# Shaping an antibody Fv against phosphoribosyl-ATP pyrophosphatase

A glutamate near the end of a helix, touched by both antibody chains, marks this site on bacterial phosphoribosyl-ATP pyrophosphatase, an enzyme of histidine biosynthesis.

Target sequence: MTEPLDPLMRLMQTLAERAETRPSGSYTTKLMEGGAAKIGQKVREEAEELIEAALETGDTGRAHFVYEAADLVYHTLVLLAWKGVDLTEVAAELARREGTSGLVEKASRKTNHNSSEK

Starting Fv: VH: EVQLVESGGGLIQPGGSLRLSCVVSGFALMFSGLSWIRQAPGKGLEWVSVILVLGGTYYADSVKGRFTISRDSSQNTLYLQMNSLRAEDTAVYYCARTQPMREAWGQGTLVTVSS VL: DIQMTQSPSPLSASVGDRVTITCQASQDISNRLNWYQQKPGKAPKLLIHDASSLQAGVPSRFSGSGSGTDFTFTISSLQPEDIATYYCQQIYSHVRTFGGGTKVEIK

The predicted pose of the binder on its target:
Amino acid sequence: MTEPLDPLMRLMQTLAERAETRPSGSYTTKLMEGGAAKIGQKVREEAEELIEAALETGDTGRAHFVYEAADLVYHTLVLLAWKGVDLTEVAAELARREGTSGLVEKASRKTNHNSSEK
Amino acid sequence: EVQLVESGGGLIQPGGSLRLSCVVSGFALMFSGLSWIRQAPGKGLEWVSVILVLGGTYYADSVKGRFTISRDSSQNTLYLQMNSLRAEDTAVYYCARTQPMREAWGQGTLVTVSS
Amino acid sequence: DIQMTQSPSPLSASVGDRVTITCQASQDISNRLNWYQQKPGKAPKLLIHDASSLQAGVPSRFSGSGSGTDFTFTISSLQPEDIATYYCQQIYSHVRTFGGGTKVEIK
């Protein structure tokens, strides 16, 4: 009985190890040696390609959009790994935002204290 | 508030066995390689072992075959099983996360191997 | 295992002096070398990674250089709080050996 790992978690583990070991000749190592500047350039490029693909139609356009979305996610995870930020820290931030609903926000404004729900 | 807390050190006779534990908090073990590093009294640092994120393990020649690094990610705990202990294994043993952007060390636990 | 030869050991210097510590690897390790500072009774602290990259919060008087087999760590103007033992560590292989250390003292 094995709990399934989703592909994003497995990718994050691979990138975290590569950030530590910096295998010779790997694409990831070359990106990480360039730091935020080089990885950030790829993130910007993939973001532009994703936006362009969003205008494409049909099954081919949808497949290209998914491809570009995966590339943007990949390079974002490379930047996280280079910085040493765990994917769970990002998930925790998103969960914090879920706790700030309209009703919770209204209550916190009335009492002037921070209402937090996860 | 990353913490690494070693335990399990103590006095043991040569040829004995001891298991060190390192309980981590403030980060997920599944995304970090962790190392054991030791320092004999009055001596320099000696790298002992690492377990990488994907589970690969590596050892210094001085401990290979006698020591086993392992982890339990569900318990956020790193282990070092030390067998066939010798006097030269006497040291403070540190658990460490040594990735540059996220470096953290424990306080160390003393292992004394003496007759 | 890759051997790391560190010199001098020990080293005495005056406040304000330029201090230089060298580390030689038994094989080419590219730039894959770290420098640590350890004060008495404390765990080591990483100062420089990958030969020359300064950790956040580390004073600019600390620097590192080199690649291949020969590496240099410099304190441009020694301060009293820099009394410590300094270690190099290669991170090229998975077996990440340390140098023997250099104890820096104020004379």

That glutamate is target E20. Binder residues are marked VH or VL, and all others belong to the target. Numbering is sequential along each chain. Every structure and outcome here reflects a computer model's reading of the interface, and none is a laboratory measurement. Each variant is made from the current lead, initially the starting Fv, and its substitutions carry forward only where stated.

Variant 1. VL S30, in CDR-L1, has no lasting contact with the target. What follows from S to R at position 30? Result: The variant scores about level with the current lead and is set aside. The arginine hydrogen-bonds to the R22 backbone and to S24, against which it also rests. The cost of ordering a flexible side chain may offset these contacts.

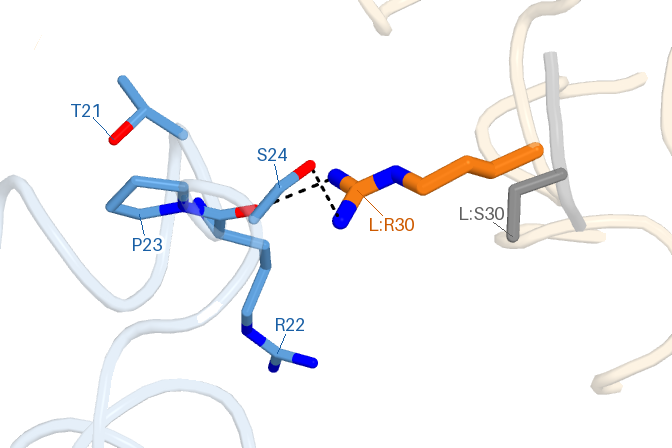
VL S to R at position 30 near target R22 and S24, with the old side chain gray, the new one orange and target residues blue. Here and below, any dashes link polar atoms that lie close in one sampled model; the text goes by what most predictions agree on, which may be fewer bonds.

Variant 2. VH F31, in CDR-H1, nestles among M9, M12, Q13 and D86. How does F to L at position 31 fare? Result: It is expected to reduce affinity greatly, and no reliable bound arrangement emerges. Leucine is also hydrophobic, but probably lacks the size and flat face to cover this methionine-rich patch.

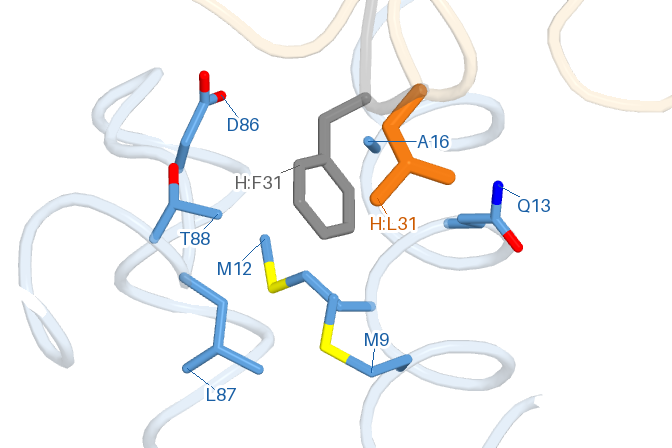
VH F to L at position 31, overlaid on the current lead's pose beside target M9, M12, Q13 and D86.

Variant 3. VH F31 covers the methionine patch, while VH L54 in CDR-H2 lies against Q13 and E17, its backbone hydrogen-bonding to E17. What about F to R at position 31 with L to Q at position 54? Result: The pair scores far below the current lead, with its placement uncertain. Putting charge against methionines is plausibly costly, although the glutamine may contribute too.

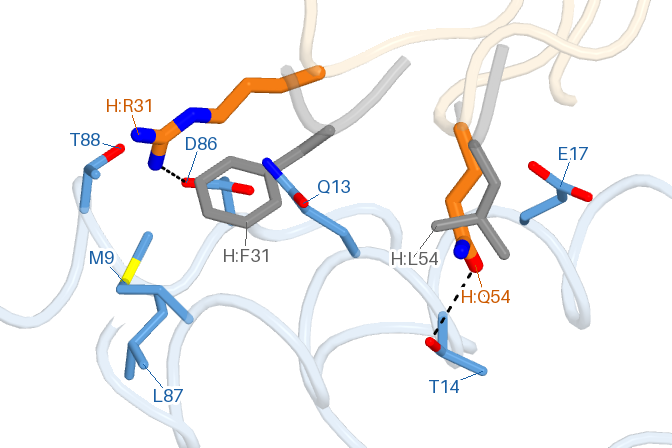
VH F to R at position 31 and L to Q at position 54, near target M9, Q13 and E17.

Variant 4. VH M101, in CDR-H3, contacts W82 and K83. VL R32, in CDR-L1, hydrogen-bonds to the E20 backbone and leans on R22 despite their shared positive charge. What comes of VH M to W at position 101 with VL R to E at position 32? Result: This is computed to be highly unfavorable. No dependable pose is available to explain it. Tryptophan may be too bulky, and glutamate, though opposite in charge to R22, cannot donate arginine's hydrogen bond.

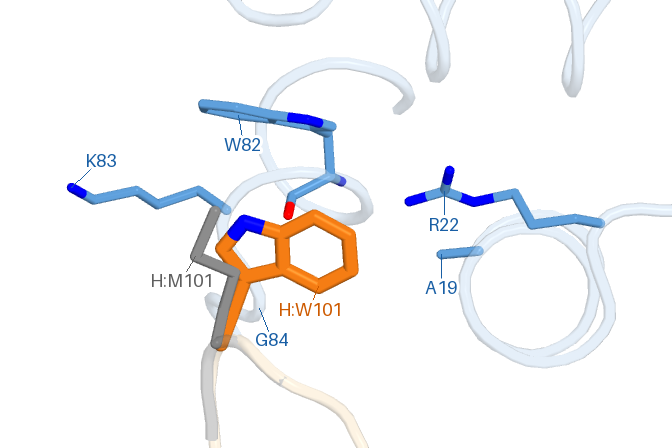
VH M to W at position 101, overlaid on the current lead's pose near target W82 and K83.

Variant 5. VH L54 rests on Q13 and E17, and VH Q99 in CDR-H3 rests on E20. How does the Fv respond to L to N at position 54 with Q to R at position 99? Result: It underperforms severely in silico, leaving its contacts unresolved. Arginine beside E20 looks complementary, but crowding there, or lost leucine packing, could outweigh the attraction.

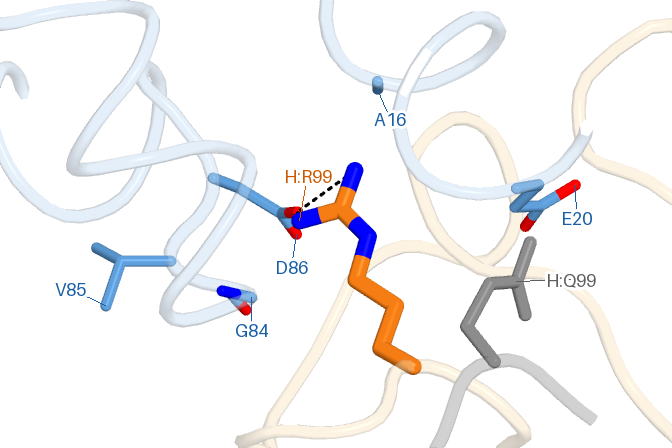
VH Q to R at position 99, with target E20, G84 and D86.

Variant 6. VH Q99 lies against E20. What does Q to H at position 99 do? Result: It is expected to enhance affinity, and this variant becomes the current lead. Histidine keeps the E20 contact, meets G84 and hydrogen-bonds to the A81 backbone, suggesting that a compact polar ring suits this helix end. Nearby, VH R102 switches its salt bridge from D86 to E89, VH A28 loses its backbone hydrogen bond to D86, and VH F31 reaches T88.

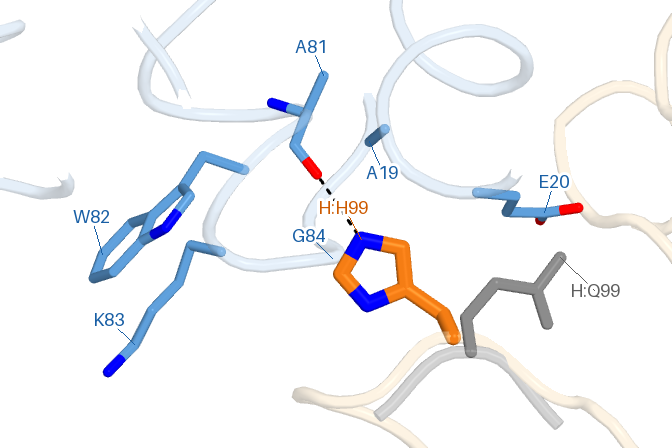
VH Q to H at position 99, among target E20, A81 and G84.

Variant 7. VH M30 hydrogen-bonds through its backbone to Q13, VH M101 touches W82 and K83, and VH E103 has no regular partner. What is the effect of M to I at positions 30 and 101 with E to A at position 103? Result: The combination is predicted to diminish binding. The Q13 bond survives and VH A103 stays unengaged, but VH I101 reaches only W82. Losing methionine's reach to K83 is a possible cause, though it is not isolated.

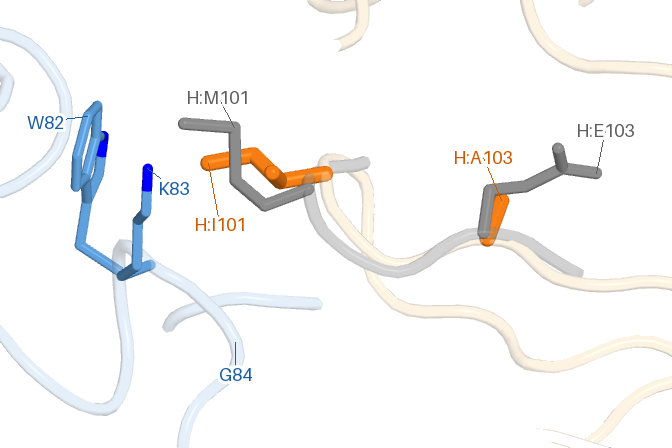
VH M to I at position 101 and E to A at position 103, with target W82 and K83.

Variant 8. VL R32 bonds to the E20 backbone while lying against the like-charged R22. How does R to A at position 32 compare? Result: It scores far below the current lead. Alanine loses touch with the target, and a new salt bridge from VL D50 to R22 does not compensate. The arginine's hydrogen bond and packing apparently outweigh any repulsion.

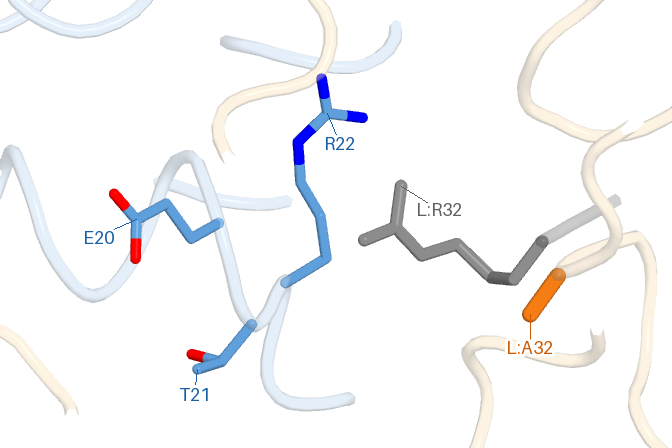
VL R to A at position 32, beside target E20, T21 and R22.

Variant 9. VH V53, in CDR-H2, sits on Q13, A16 and E17, with a backbone hydrogen bond to E17. VL R96, in CDR-L3, bonds to the E20 backbone. What follows from VH V to H at position 53 with VL R to K at position 96? Result: The pair underperforms in silico. Histidine hydrogen-bonds with Q13 and the A16 backbone and extends to E20, but lysine makes no stable contact, and VH G33 loses its bond to E20. Disturbed bonding around E20, from either substitution, may be responsible.

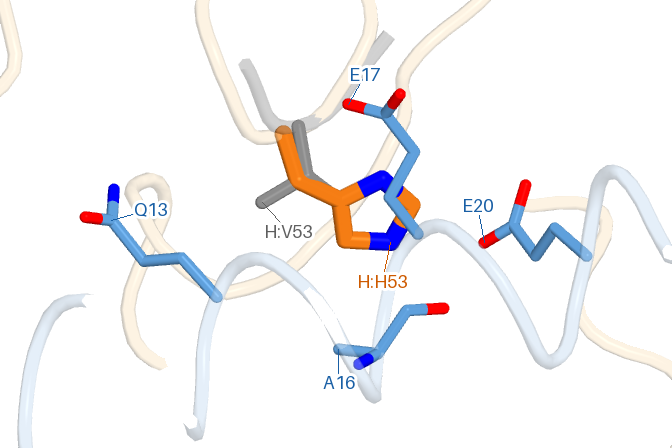
VH V to H at position 53, along target Q13, A16, E17 and E20.

Variant 10. VH L54 contacts Q13 and E17; VH H99 contacts E20, A81 and G84; VL R32 contacts E20 and R22. What happens with VH L to F at position 54, VH H to Q at position 99 and VL R to N at position 32? Result: Together they are expected to reduce affinity sharply, and the Fv cannot be placed with confidence. Variants 6 and 8 suggest that removing the histidine and the arginine both cost something. The phenylalanine's effect is unknown.

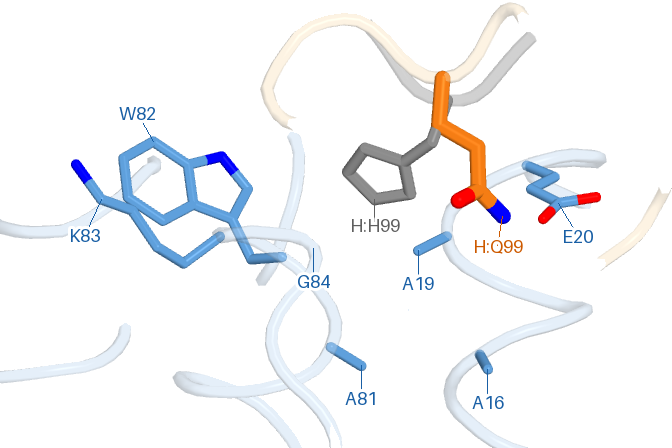
VH H to Q at position 99, overlaid on the current lead's pose near target E20, A81 and G84.

Variant 11. VH S32, in CDR-H1, only grazes E20, whereas VL R32 engages the E20 backbone and R22. How do VH S to N at position 32 and VL R to Q at position 32 fare? Result: They are computed to be unfavorable. Asparagine hydrogen-bonds to D86 and VL D50 pairs with R22, but glutamine merely brushes T21 and R22, and VH H99 leaves E20. Glutamine probably lacks the reach to replace arginine.

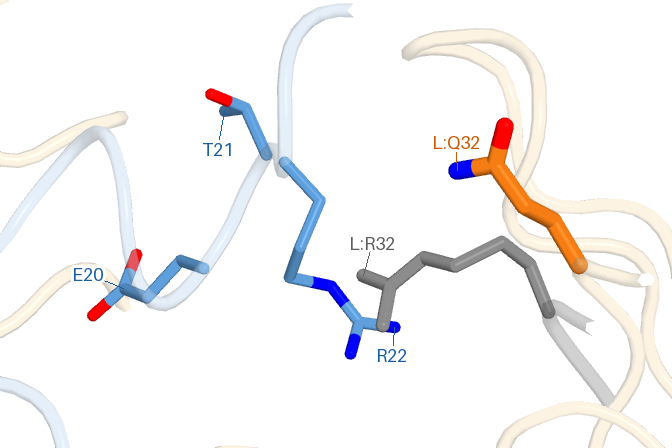
VL R to Q at position 32, beside target E20, T21 and R22.

Variant 12. VH S32 makes just a glancing contact with E20. What about S to R at position 32 alone? Result: The variant scores below the current lead. Arginine forms a salt bridge with D86, lies against G84 and hydrogen-bonds to its backbone. These contacts do not explain the decline, though stripping water from a large charged group may carry a cost.

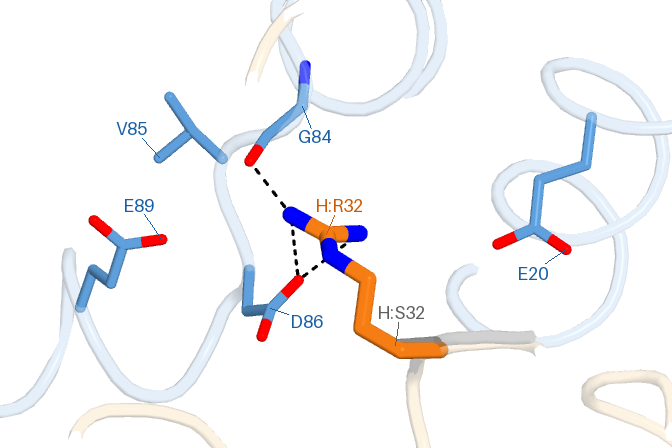
VH S to R at position 32, with target E20, G84 and D86.

Variant 13. VH G33, in CDR-H1, bonds through its backbone to E20, VL S30 is unengaged, and VL H94 in CDR-L3 rests on T21. What comes of VH G to T at position 33, VL S to R at position 30 and VL H to N at position 94? Result: The set is predicted to boost binding and carries forward into the current lead. Threonine fits against E20, arginine bonds to the R22 backbone and pairs with E33, and asparagine only skims T21. VL R96 trades its bond to the E20 backbone for a salt bridge with that side chain. Better enclosure of E20 and the E33 pairing may both help, but the arginine alone changes little in variant 1, and no substitution can take sole credit.

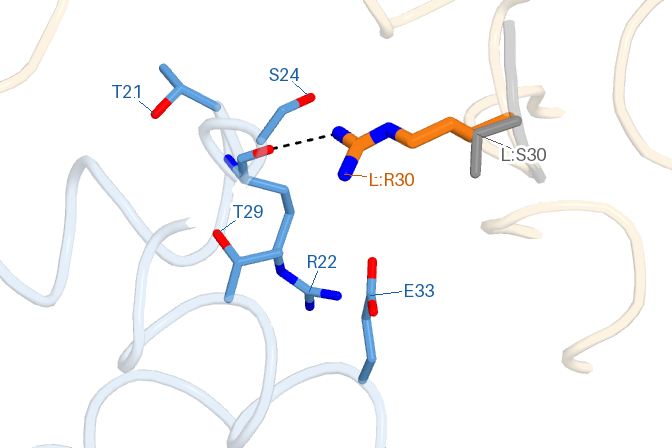
VL S to R at position 30, with target R22, S24 and E33.

Variant 14. VH T33 abuts E20, and VL R30 links to the R22 backbone and E33. What is the effect of VH T to R at position 33 with VL R to Y at position 30? Result: The variant underperforms by a wide margin in silico and has no well-defined pose. Arginine may not fit the space threonine occupies, while tyrosine cannot keep the E33 salt bridge.

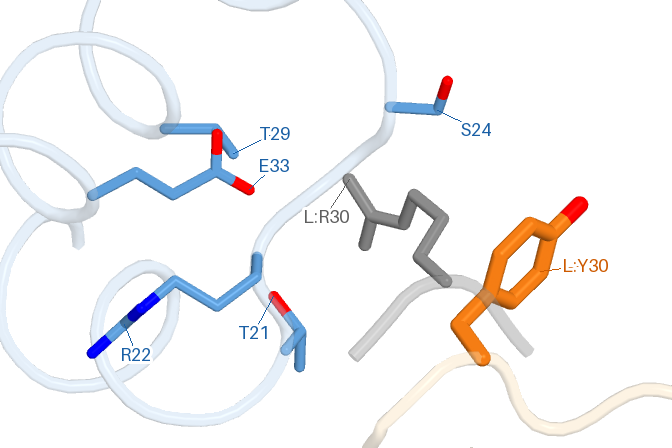
VL R to Y at position 30, near target R22, S24 and E33.

Variant 15. VH V53 and VH L54 cover the helix around Q13 and E17, and VL R96 forms a salt bridge with E20. How do VH V to I at position 53, VH L to E at position 54 and VL R to Y at position 96 compare? Result: They are predicted to diminish binding greatly. Isoleucine keeps valine's packing, and glutamate hydrogen-bonds to T14 but sits close to the negative E17. Tyrosine finds no steady partner, and VH T98 loses a hydrogen bond to E20 as VH T33 gains one. Charge repulsion and the missing E20 salt bridge are the likeliest causes.

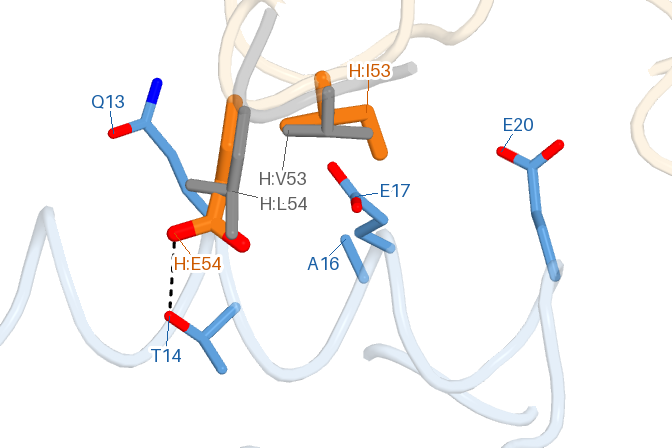
VH L to E at position 54 and V to I at position 53, along target Q13, T14, A16 and E17.

Variant 16. VH A28, in CDR-H1, lightly touches D86 and T88, while VL I91 in CDR-L3 has no persistent contact. What follows from VH A to S at position 28 with VL I to L at position 91? Result: This variant outperforms the current lead in silico and replaces it. Serine remains peripheral and leucine just grazes E20, so direct contacts explain little. The benefit may be indirect: VH R97 gains a hydrogen bond to the G84 backbone and the charges of VL R32 and target R22 move apart, although VH H99 loses its E20 contact.

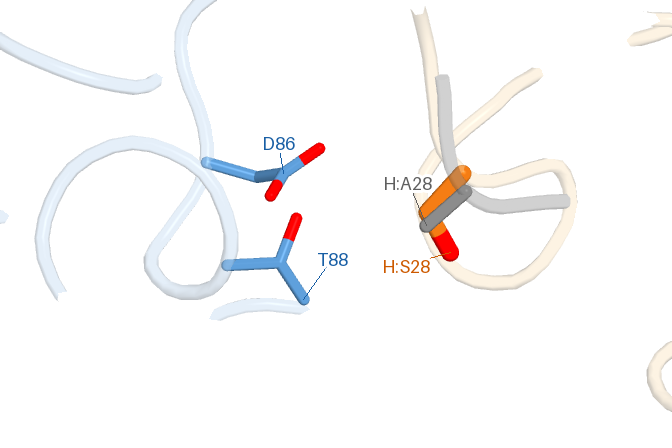
VH A to S at position 28, beside target D86 and T88.

Variant 17. VH R102, in CDR-H3, holds G84 and pairs with E89. VL D50, in CDR-L2, pairs with R22, and VL R96 with E20. What happens with VH R to L at position 102, VL D to N at position 50 and VL R to Q at position 96? Result: The combination is computed to be strongly unfavorable, with no trustworthy placement. Each substitution removes a salt-bridging charge, which probably explains the drop, though their shares cannot be separated.

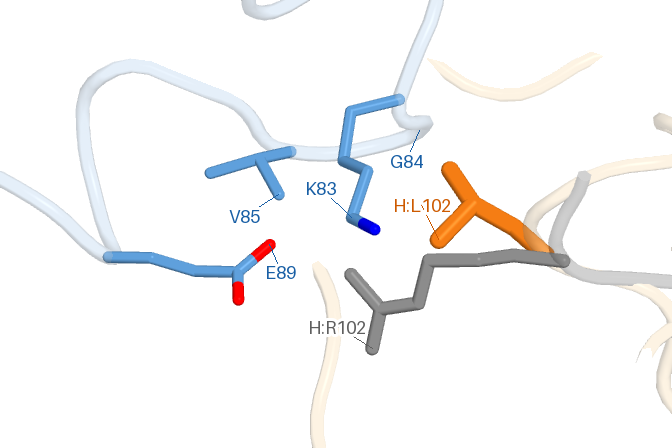
VH R to L at position 102, overlaid on the current lead's pose near target G84 and E89.

Variant 18. VL Y92, in CDR-L3, scarcely meets S24. What does Y to W at position 92 do? Result: It is expected to reduce affinity. Tryptophan engages S24 no more closely, while VL R30 loses its S24 packing and its bond to the R22 backbone. The larger ring may displace that arginine, and added contact between VH M30 and target Q13 does not make up the difference.

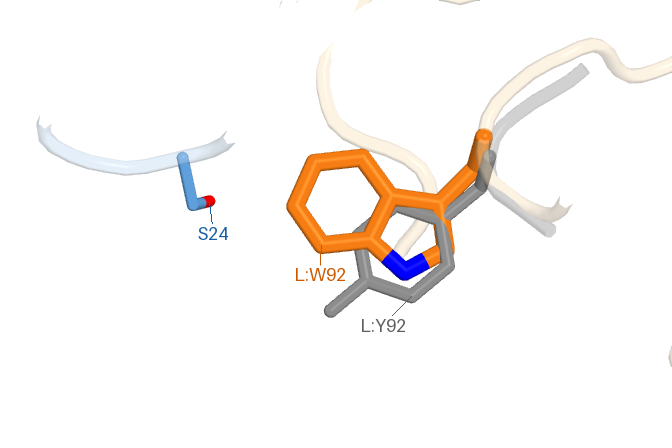
VL Y to W at position 92, next to target S24.

The best design is variant 16, which scores far above the starting Fv and has a confidently predicted interface. Its new residues are VH S28, VH T33, VH H99, VL R30, VL L91 and VL N94.

Final Fv: VH: EVQLVESGGGLIQPGGSLRLSCVVSGFSLMFSTLSWIRQAPGKGLEWVSVILVLGGTYYADSVKGRFTISRDSSQNTLYLQMNSLRAEDTAVYYCARTHPMREAWGQGTLVTVSS VL: DIQMTQSPSPLSASVGDRVTITCQASQDIRNRLNWYQQKPGKAPKLLIHDASSLQAGVPSRFSGSGSGTDFTFTISSLQPEDIATYYCQQLYSNVRTFGGGTKVEIK

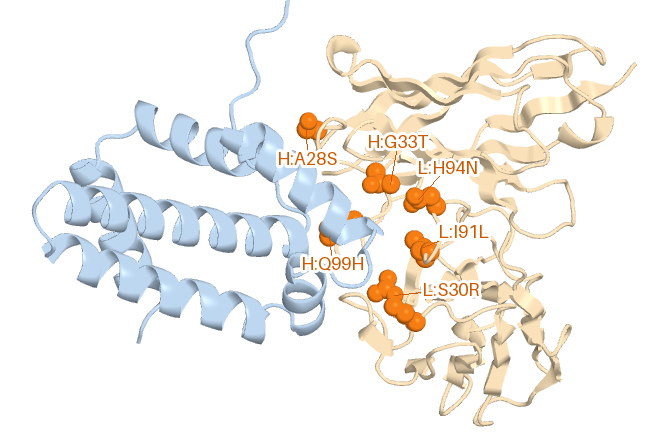
The final complex, with the target pale blue, the binder pale orange and side chains that differ from the start as orange spheres.

The predictions favor a binder that surrounds target E20, with a salt bridge from VL R96, a bond to its backbone from VL R32, and compact polar side chains at VH T33 and VH T98. Along the same helix, they favor an aromatic ring at VH F31 over M9 and M12, and aliphatic packing from VH L52, VH V53 and VH L54. Around A81 to G84, the preferred arrangement combines the polar ring of VH H99, the flexible VH M101 and backbone-binding arginines at VH R97 and VH R102. Salt bridges from VH R102 to E89, VL D50 to R22 and VL R30 to E33 complete the modelled interface.

The clearest things to avoid are shrinking VH F31, truncating VL R32, and adding bulk at VH S32 or VL Y92. Combined substitutions also argue, less directly, against replacing VL R96 or putting a polar or acidic residue in place of VH L54.